Student: The site on this bacterial ArsR family transcriptional regulator mixes positively charged side chains with exposed hydrophobic ones. How does an antibody Fv accommodate both?

Target: MVNDVWAALADPTRRRVVELLGSGPSRPSELADRIGTSRPALSRHLKVLRGTGIVTVDLDDTDARGLTYRLAPDGLTALRAWLDQVQAHWTDQLAEFKRHAERS

Starting antibody: VH: EVQLVQSGAEVKKPGASVKVSCKASGYTFTDDAMHWVRQAPGQGLEWIGYIILYFRKITYARKFQGRVTMTADTSTSTVYMELSSLRSEDTAVYYCARDDFYDNSYLDYWGQGTLVTVSS VL: DVQVTQSPSSLSASVGDRVTITCRSSQSVKDSDGIDGLSWYLHKPGKAPQLLIYEASNRASGVPDRFSGSGSGTDFTLTISSLQPEDFATYYCQQAVGKTFTFGQGTKVEIK

Predicted starting complex, target first:
């Protein structure tokens, strides 16, 4: 689960897509223009981001092929949870080391 | 490699139903749409409908509404098309075809076709 | 529903001839991004249809450069610059804009 999110975000283009979508939903043509990539290359990146749950896509009700991408509400939860676990473990180790050092 | 492998030929009587399967491999099944298209002897290609797998959204051609049902099984990467109340004019080769919905609409990979013969 | 009319319905030509097939849609096939959702297919008896041209003018992988597509909006053309013996087939255009997808009636190309 978290490994998939890390792999998806290892690519700099996919990170830029996520950053742009942080500002609001976007159409694929707008994303491709802002990133400076071809539509087919963007499509492959969006499939990865969608497959890992980082982004979602909606159909435009007036154009069956009209797509709008947005960040999924919980798309980065696994990454945040992993970071929180690492930080909590580190904090516990520092507290135990401090207690040990203060007894002497 | 993308592959679409369809179920075998069927012979049916008028009034029966037929269910044709199309098993996909070589790509992420839920990323794209799947179409069904048929060709009756001596006729052109006729679009039956599609299913957009990610949205679970189905659209049928007006001619087939009420007689066609499309379903999908993501665990086996298989799409099904069932046509009911068969008539002799439903004799045709039925194709499934993949639509890379996100790159714009074209049918880039086709199944081998399934002959359905409706005869008394 | 969008209607797609293909012309001619059939033609006979010799190897080496330039062949032109037209496709007309009752309304624009452009999507909300301005892309023409018009494709061309080749279909031979006993075989599955084969994609030739997508988005009006792009050749699919493996398609010889004698095949070209042109046009925009409602009027489109498939051109075979120098007909080869293997090009005997029926050709279809297909629109994919809106909620329906529609094939033209087909153009049968017969080699003399």

Tutor: All structures and outcomes here come from prediction, with no binding measured. Numbering is sequential along each chain.

Student: Light-chain Asp33 salt-bridges target Arg27 and Arg39 and hydrogen-bonds to Ser29. Suppose I claim that glutamate in its place binds better. Do you agree?

Tutor: I disagree; it is predicted to be about equal, so the start remains the incumbent. Glutamate loses Arg39 but keeps Arg27 and Ser29, which may be enough.

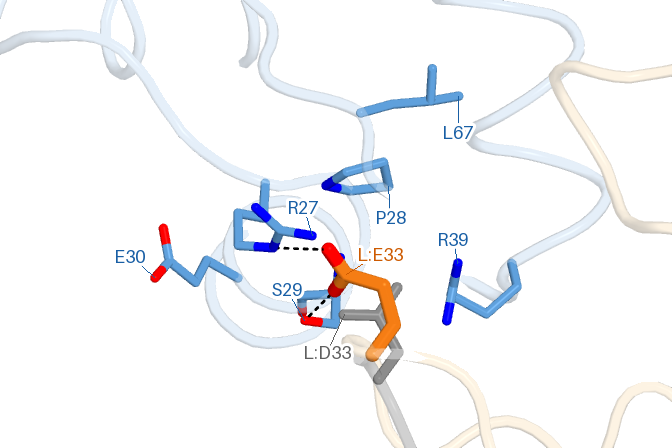
Glutamate (orange) in place of light-chain Asp33 (gray), near target Arg27, Ser29 and Arg39 (blue). The close-ups each come from a single predicted structure, whose polar contacts are dashed; some don't hold up in repeat predictions, and the text doesn't count them.

Student: Heavy-chain Asp32 pairs with target Lys47. Is glutamate there likely to make the antibody stickier?

Tutor: No, predicted binding is essentially unchanged, and aspartate stays. Both this salt bridge and the one from heavy-chain Asp100 to Lys47 disappear, so the contacts don't explain the tie.

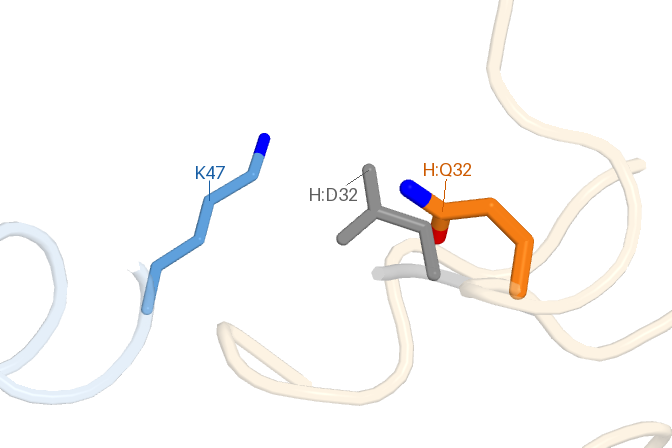
Glutamine in place of heavy-chain Asp32, with target Lys47.

Student: Heavy-chain Phe55 rests against target Val57, Asp58 and Leu59. Does lysine there improve, impair or maintain binding?

Tutor: It maintains predicted binding and isn't adopted. Lysine keeps only Leu59, but new contacts elsewhere, including a salt bridge from heavy-chain Lys57 to target Asp61, may compensate.

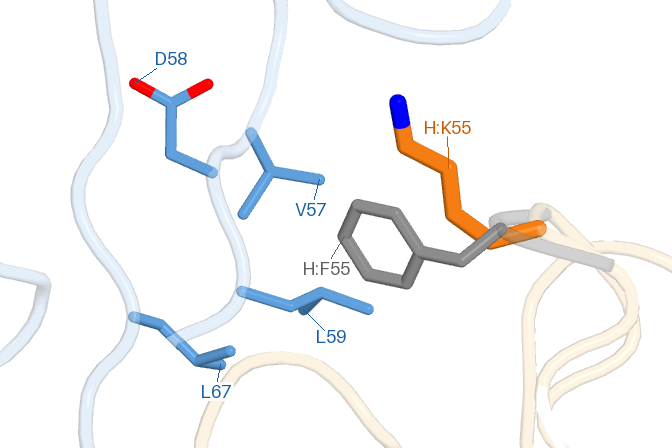
Lysine in place of heavy-chain Phe55, with target Val57, Asp58 and Leu59.

Student: How is binding affected by lysine in place of heavy-chain Ser105, which grazes target Arg65?

Tutor: Positively, in the prediction, and this candidate becomes the incumbent. Lysine also only grazes Arg65, leaving the gain unexplained.

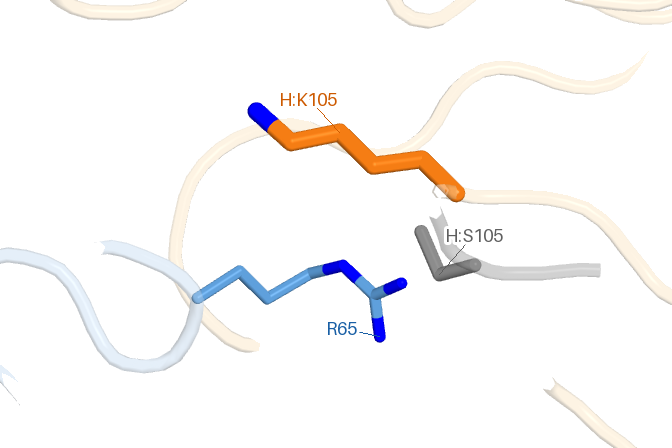
Lysine in place of heavy-chain Ser105, with target Arg65.

Student: Heavy-chain Asp31 touches target Lys47 and salt-bridges Arg50; heavy-chain Ile52 brushes target Leu59 and Ala64. Would you agree that asparagine in place of Asp31, with valine in place of Ile52, binds better?

Tutor: No, the pair is predicted to bind worse and is dropped. Asparagine only hydrogen-bonds to Arg50, and valine makes no lasting contact. Either lost charge or lost bulk could be responsible.

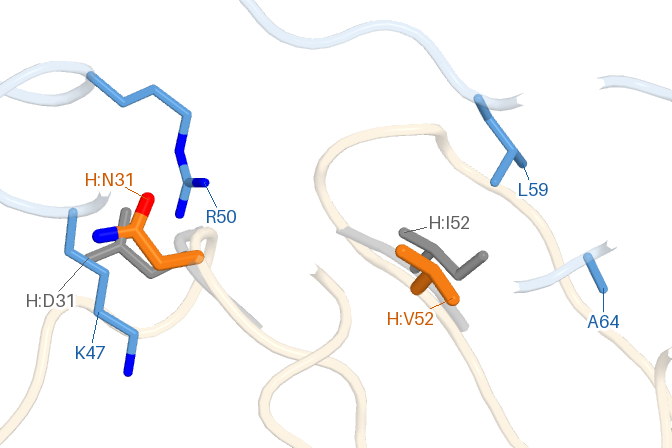
Asparagine and valine in place of heavy-chain Asp31 and Ile52, with target Lys47, Arg50, Leu59 and Ala64.

Student: Heavy-chain Tyr54 lies against target Arg50 and Val57, and heavy-chain Tyr102 against target Leu67. Is a candidate with glutamate in place of Tyr54 and isoleucine in place of Tyr102 stickier?

Tutor: Yes, it is computed to be, and both carry forward. Glutamate salt-bridges Arg50, while isoleucine keeps Leu67 and hydrogen-bonds through its backbone to target Arg65. Charge pairing plausibly helps, but neither substitution is tested alone.

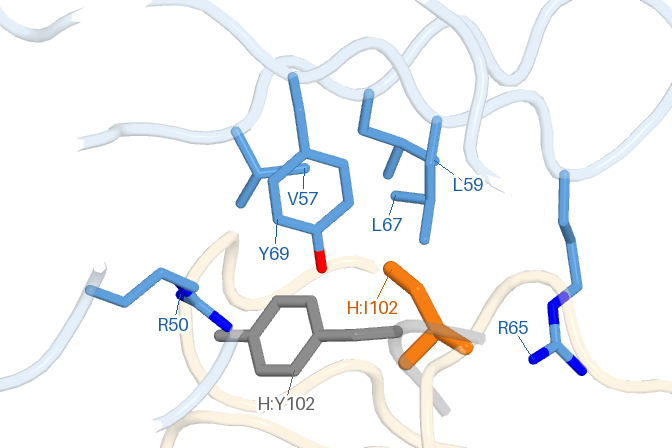
Isoleucine in place of heavy-chain Tyr102, with target Arg65 and Leu67.

Student: Estimate the effect of methionine in place of heavy-chain Tyr50, which now leans on target Arg65.

Tutor: It impairs modelled binding, so tyrosine stays. Methionine finds no stable contact; a flat ring probably supports arginine better than a flexible chain does.

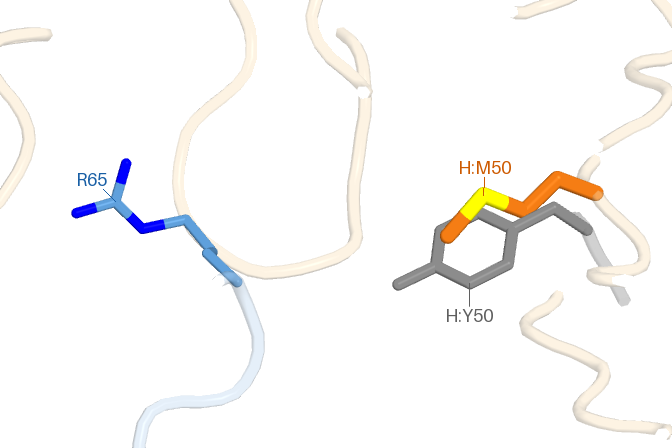
Methionine in place of heavy-chain Tyr50, with target Arg65.

Student: Light-chain Gly98 skims the target's Asp63, Ala64 and Arg65 loop. How is binding affected by tyrosine there, plus valine in place of heavy-chain Phe55, which covers target Val57 through Leu59?

Tutor: Very negatively, by prediction, and neither is kept. No reliable arrangement of the complex emerges, so contacts can't apportion the blame.

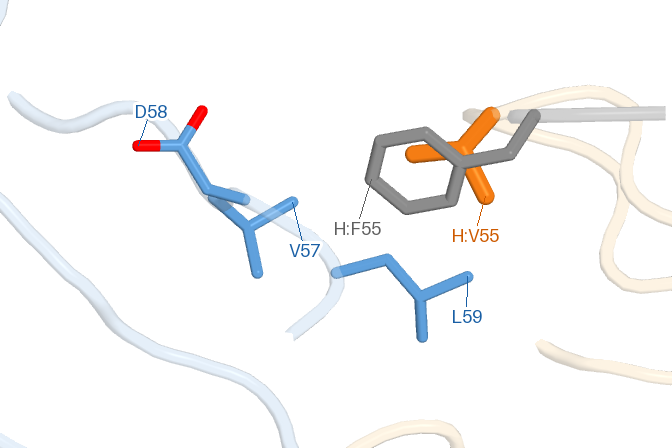
Valine in place of heavy-chain Phe55, with target Val57, Asp58 and Leu59.

Student: Suppose tyrosine in place of light-chain Gly98, beside that loop, comes alone. I claim it beats the incumbent.

Tutor: I disagree; predicted binding is worse, and glycine stays. Tyrosine merely brushes Ala64, perhaps lacking room. The pair's larger loss suggests that valine also hurts.

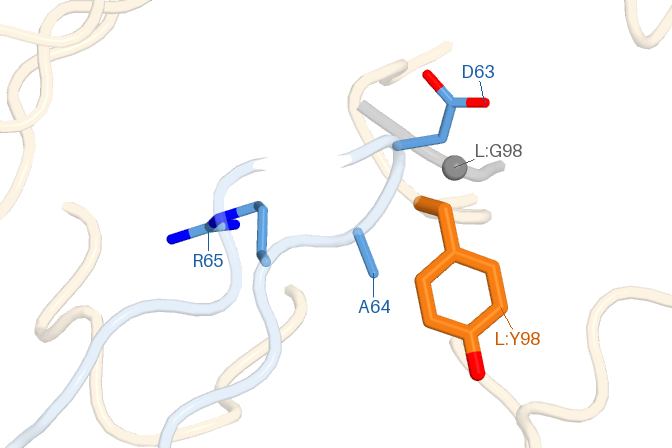
Tyrosine in place of light-chain Gly98, with target Asp63, Ala64 and Arg65.

Student: Heavy-chain Asp99 salt-bridges target Arg65. Would glutamate make the antibody stickier?

Tutor: Yes, it is expected to, giving a new incumbent. The bridge persists, while heavy-chain Phe101 shifts onto Arg65 and heavy-chain Ile102 takes over target Ser43 and Leu46. The longer acid may let the antibody loop settle differently.

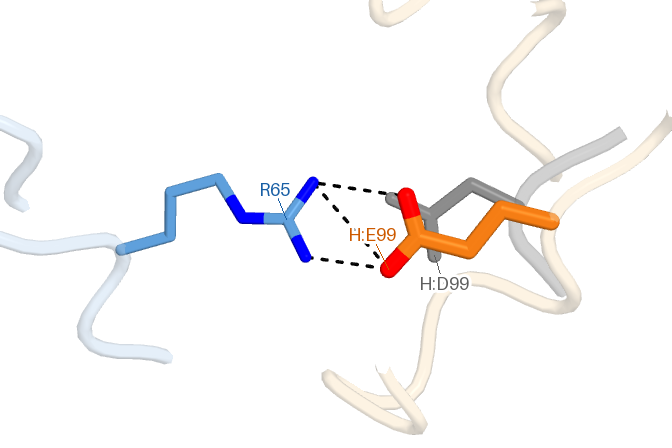
Glutamate in place of heavy-chain Asp99, with target Arg65.

Student: Light-chain Ile35 has no consistent target partner. Does aspartate there improve, impair or maintain binding?

Tutor: It maintains computed binding and isn't retained. It gains a salt bridge to target Arg39, perhaps offset by the cost of stripping water from the charges.

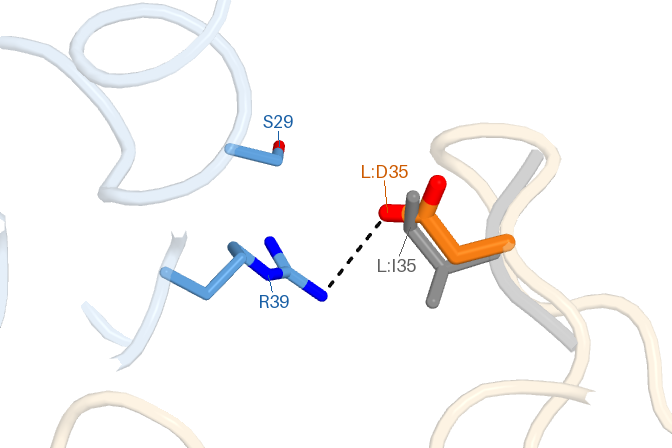
Aspartate in place of light-chain Ile35, with target Ser29 and Arg39.

Student: How is binding affected by lysine in place of light-chain Asp33, which currently holds target Arg27 and Ser29?

Tutor: Negatively, with a large predicted loss, so aspartate stays. Lysine abandons both partners and touches target Glu30. Since glutamate is tolerated here, repulsion from Arg27 is the likely cause.

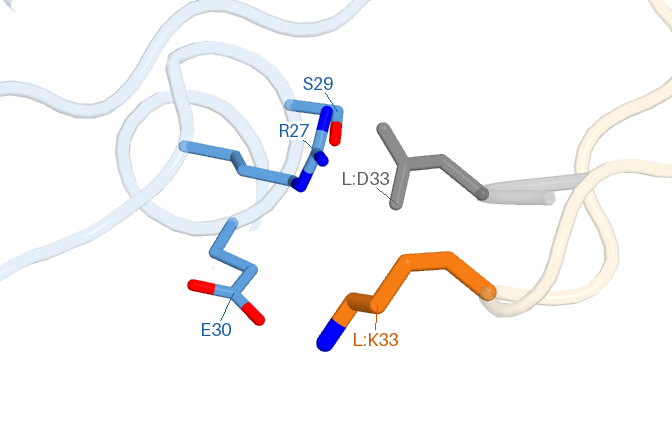
Lysine in place of light-chain Asp33, with target Arg27, Ser29 and Glu30.

Student: Heavy-chain Asp100 hydrogen-bonds to target Ser43 and pairs with Lys47. My claim is that glutamate binds better. Agreed?

Tutor: No, it is modelled as worse and set aside. It keeps Lys47 but loses Ser43, and neighboring antibody residues repack, suggesting that the extra length fits poorly.

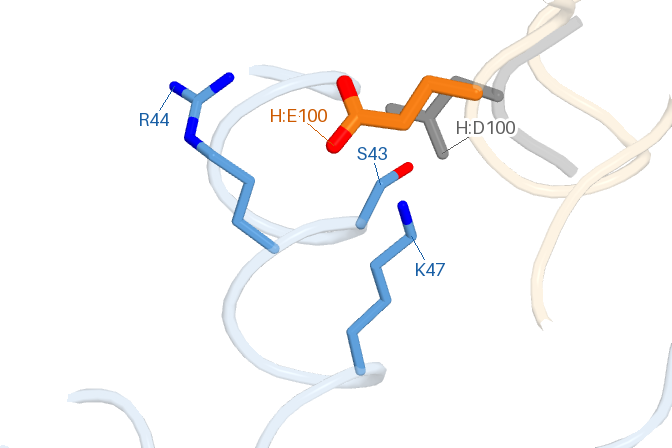
Glutamate in place of heavy-chain Asp100, with target Ser43 and Lys47.

Student: Heavy-chain Phe55 contacts target Val57 and Leu59; light-chain Tyr54, in the framework, contacts target Pro40. Is the antibody stickier with asparagine in place of Phe55 and isoleucine in place of Tyr54?

Tutor: No, it is predicted to be less sticky, and the incumbent stands. Asparagine keeps only Leu59, and isoleucine loses Pro40. Reduced hydrophobic contact at either position could account for it.

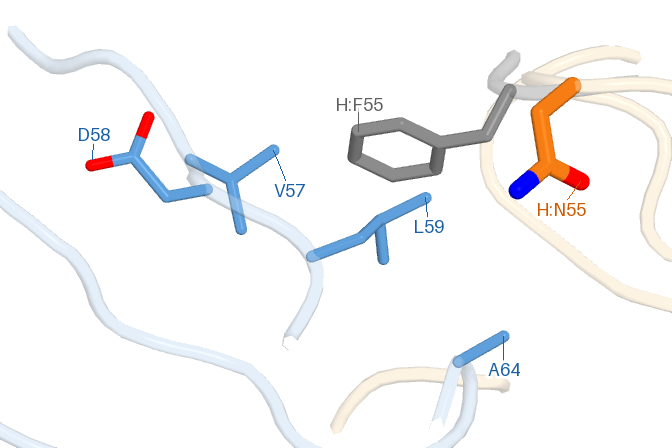
Asparagine in place of heavy-chain Phe55, with target Val57 and Leu59.

Student: Estimate the effect of asparagine in place of light-chain Gly98, which lightly touches target Asp63, Ala64 and Arg65.

Tutor: It impairs predicted binding, so glycine remains. The same faint contacts persist and offer no explanation. With tyrosine also worse, glycine's small size or backbone freedom may matter.

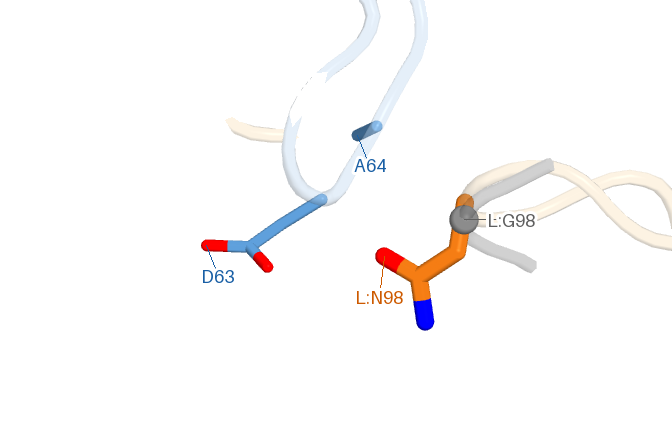
Asparagine in place of light-chain Gly98, with target Asp63 and Ala64.

Student: Heavy-chain Phe101 sits against target Leu59, Arg65 and Leu67. How is binding affected by histidine in its place?

Tutor: Positively, as computed, making this candidate the incumbent. Histidine hydrogen-bonds to target Ser43 and Tyr69 and nestles against Leu46 and Lys47, while heavy-chain Ile102 returns to target Leu67. A ring that can hydrogen-bond probably suits this partly polar patch, although heavy-chain Asp100 gives up its bond to Ser43.

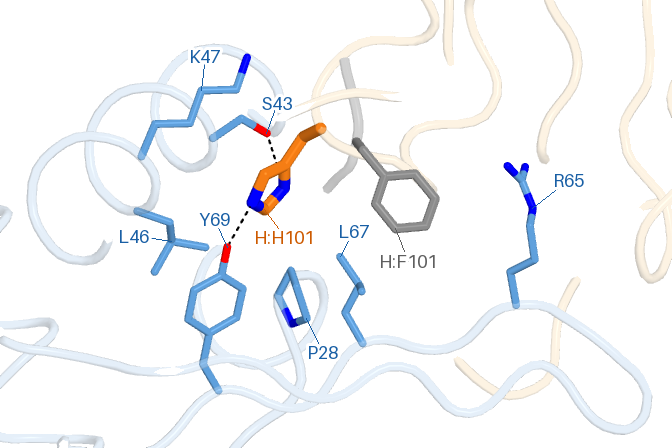
Histidine in place of heavy-chain Phe101, with target Ser43, Leu46, Lys47 and Tyr69.

Student: Which candidate is best overall?

Tutor: That one, predicted to bind far better than the start, with a confidently modelled interface. It carries heavy-chain Glu54, Glu99, His101, Ile102 and Lys105.

Its sequence: VH: EVQLVQSGAEVKKPGASVKVSCKASGYTFTDDAMHWVRQAPGQGLEWIGYIILEFRKITYARKFQGRVTMTADTSTSTVYMELSSLRSEDTAVYYCAREDHIDNKYLDYWGQGTLVTVSS VL: DVQVTQSPSSLSASVGDRVTITCRSSQSVKDSDGIDGLSWYLHKPGKAPQLLIYEASNRASGVPDRFSGSGSGTDFTLTISSLQPEDFATYYCQQAVGKTFTFGQGTKVEIK

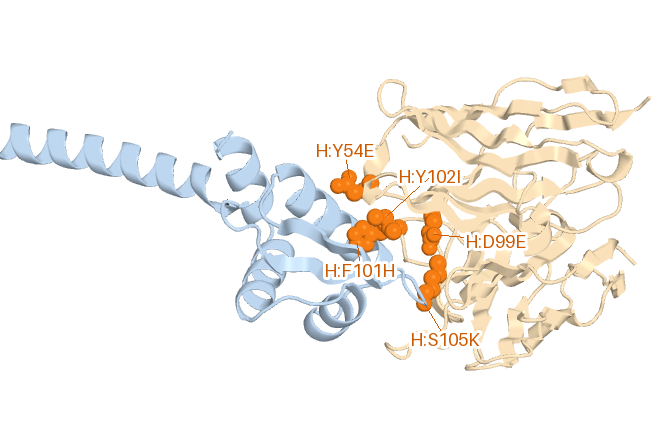
The whole complex, with the target pale blue, the antibody pale orange and side chains that differ from the start as orange spheres.

Student: So what does this target want from a binder?

Tutor: The predictions favor acids facing its positive charges: heavy-chain Asp31 at target Arg50, heavy-chain Glu99 at Arg65, heavy-chain Asp100 at Lys47, and either acid at light-chain position 33 for Arg27. Length matters locally, with glutamate preferred at 99 and aspartate at 100. Not every salt bridge pays, and the one from heavy-chain Glu54 is absent from the best model.

Among those charges, they favor rings: heavy-chain Tyr50 against target Arg65, and heavy-chain His101 bonding to target Ser43 and Tyr69. Heavy-chain Ile102 and Phe55 cover the hydrophobic strands, though lysine is tolerated at 55. They disfavor a positive charge at light-chain 33, methionine in place of heavy-chain Tyr50, and added bulk at light-chain Gly98.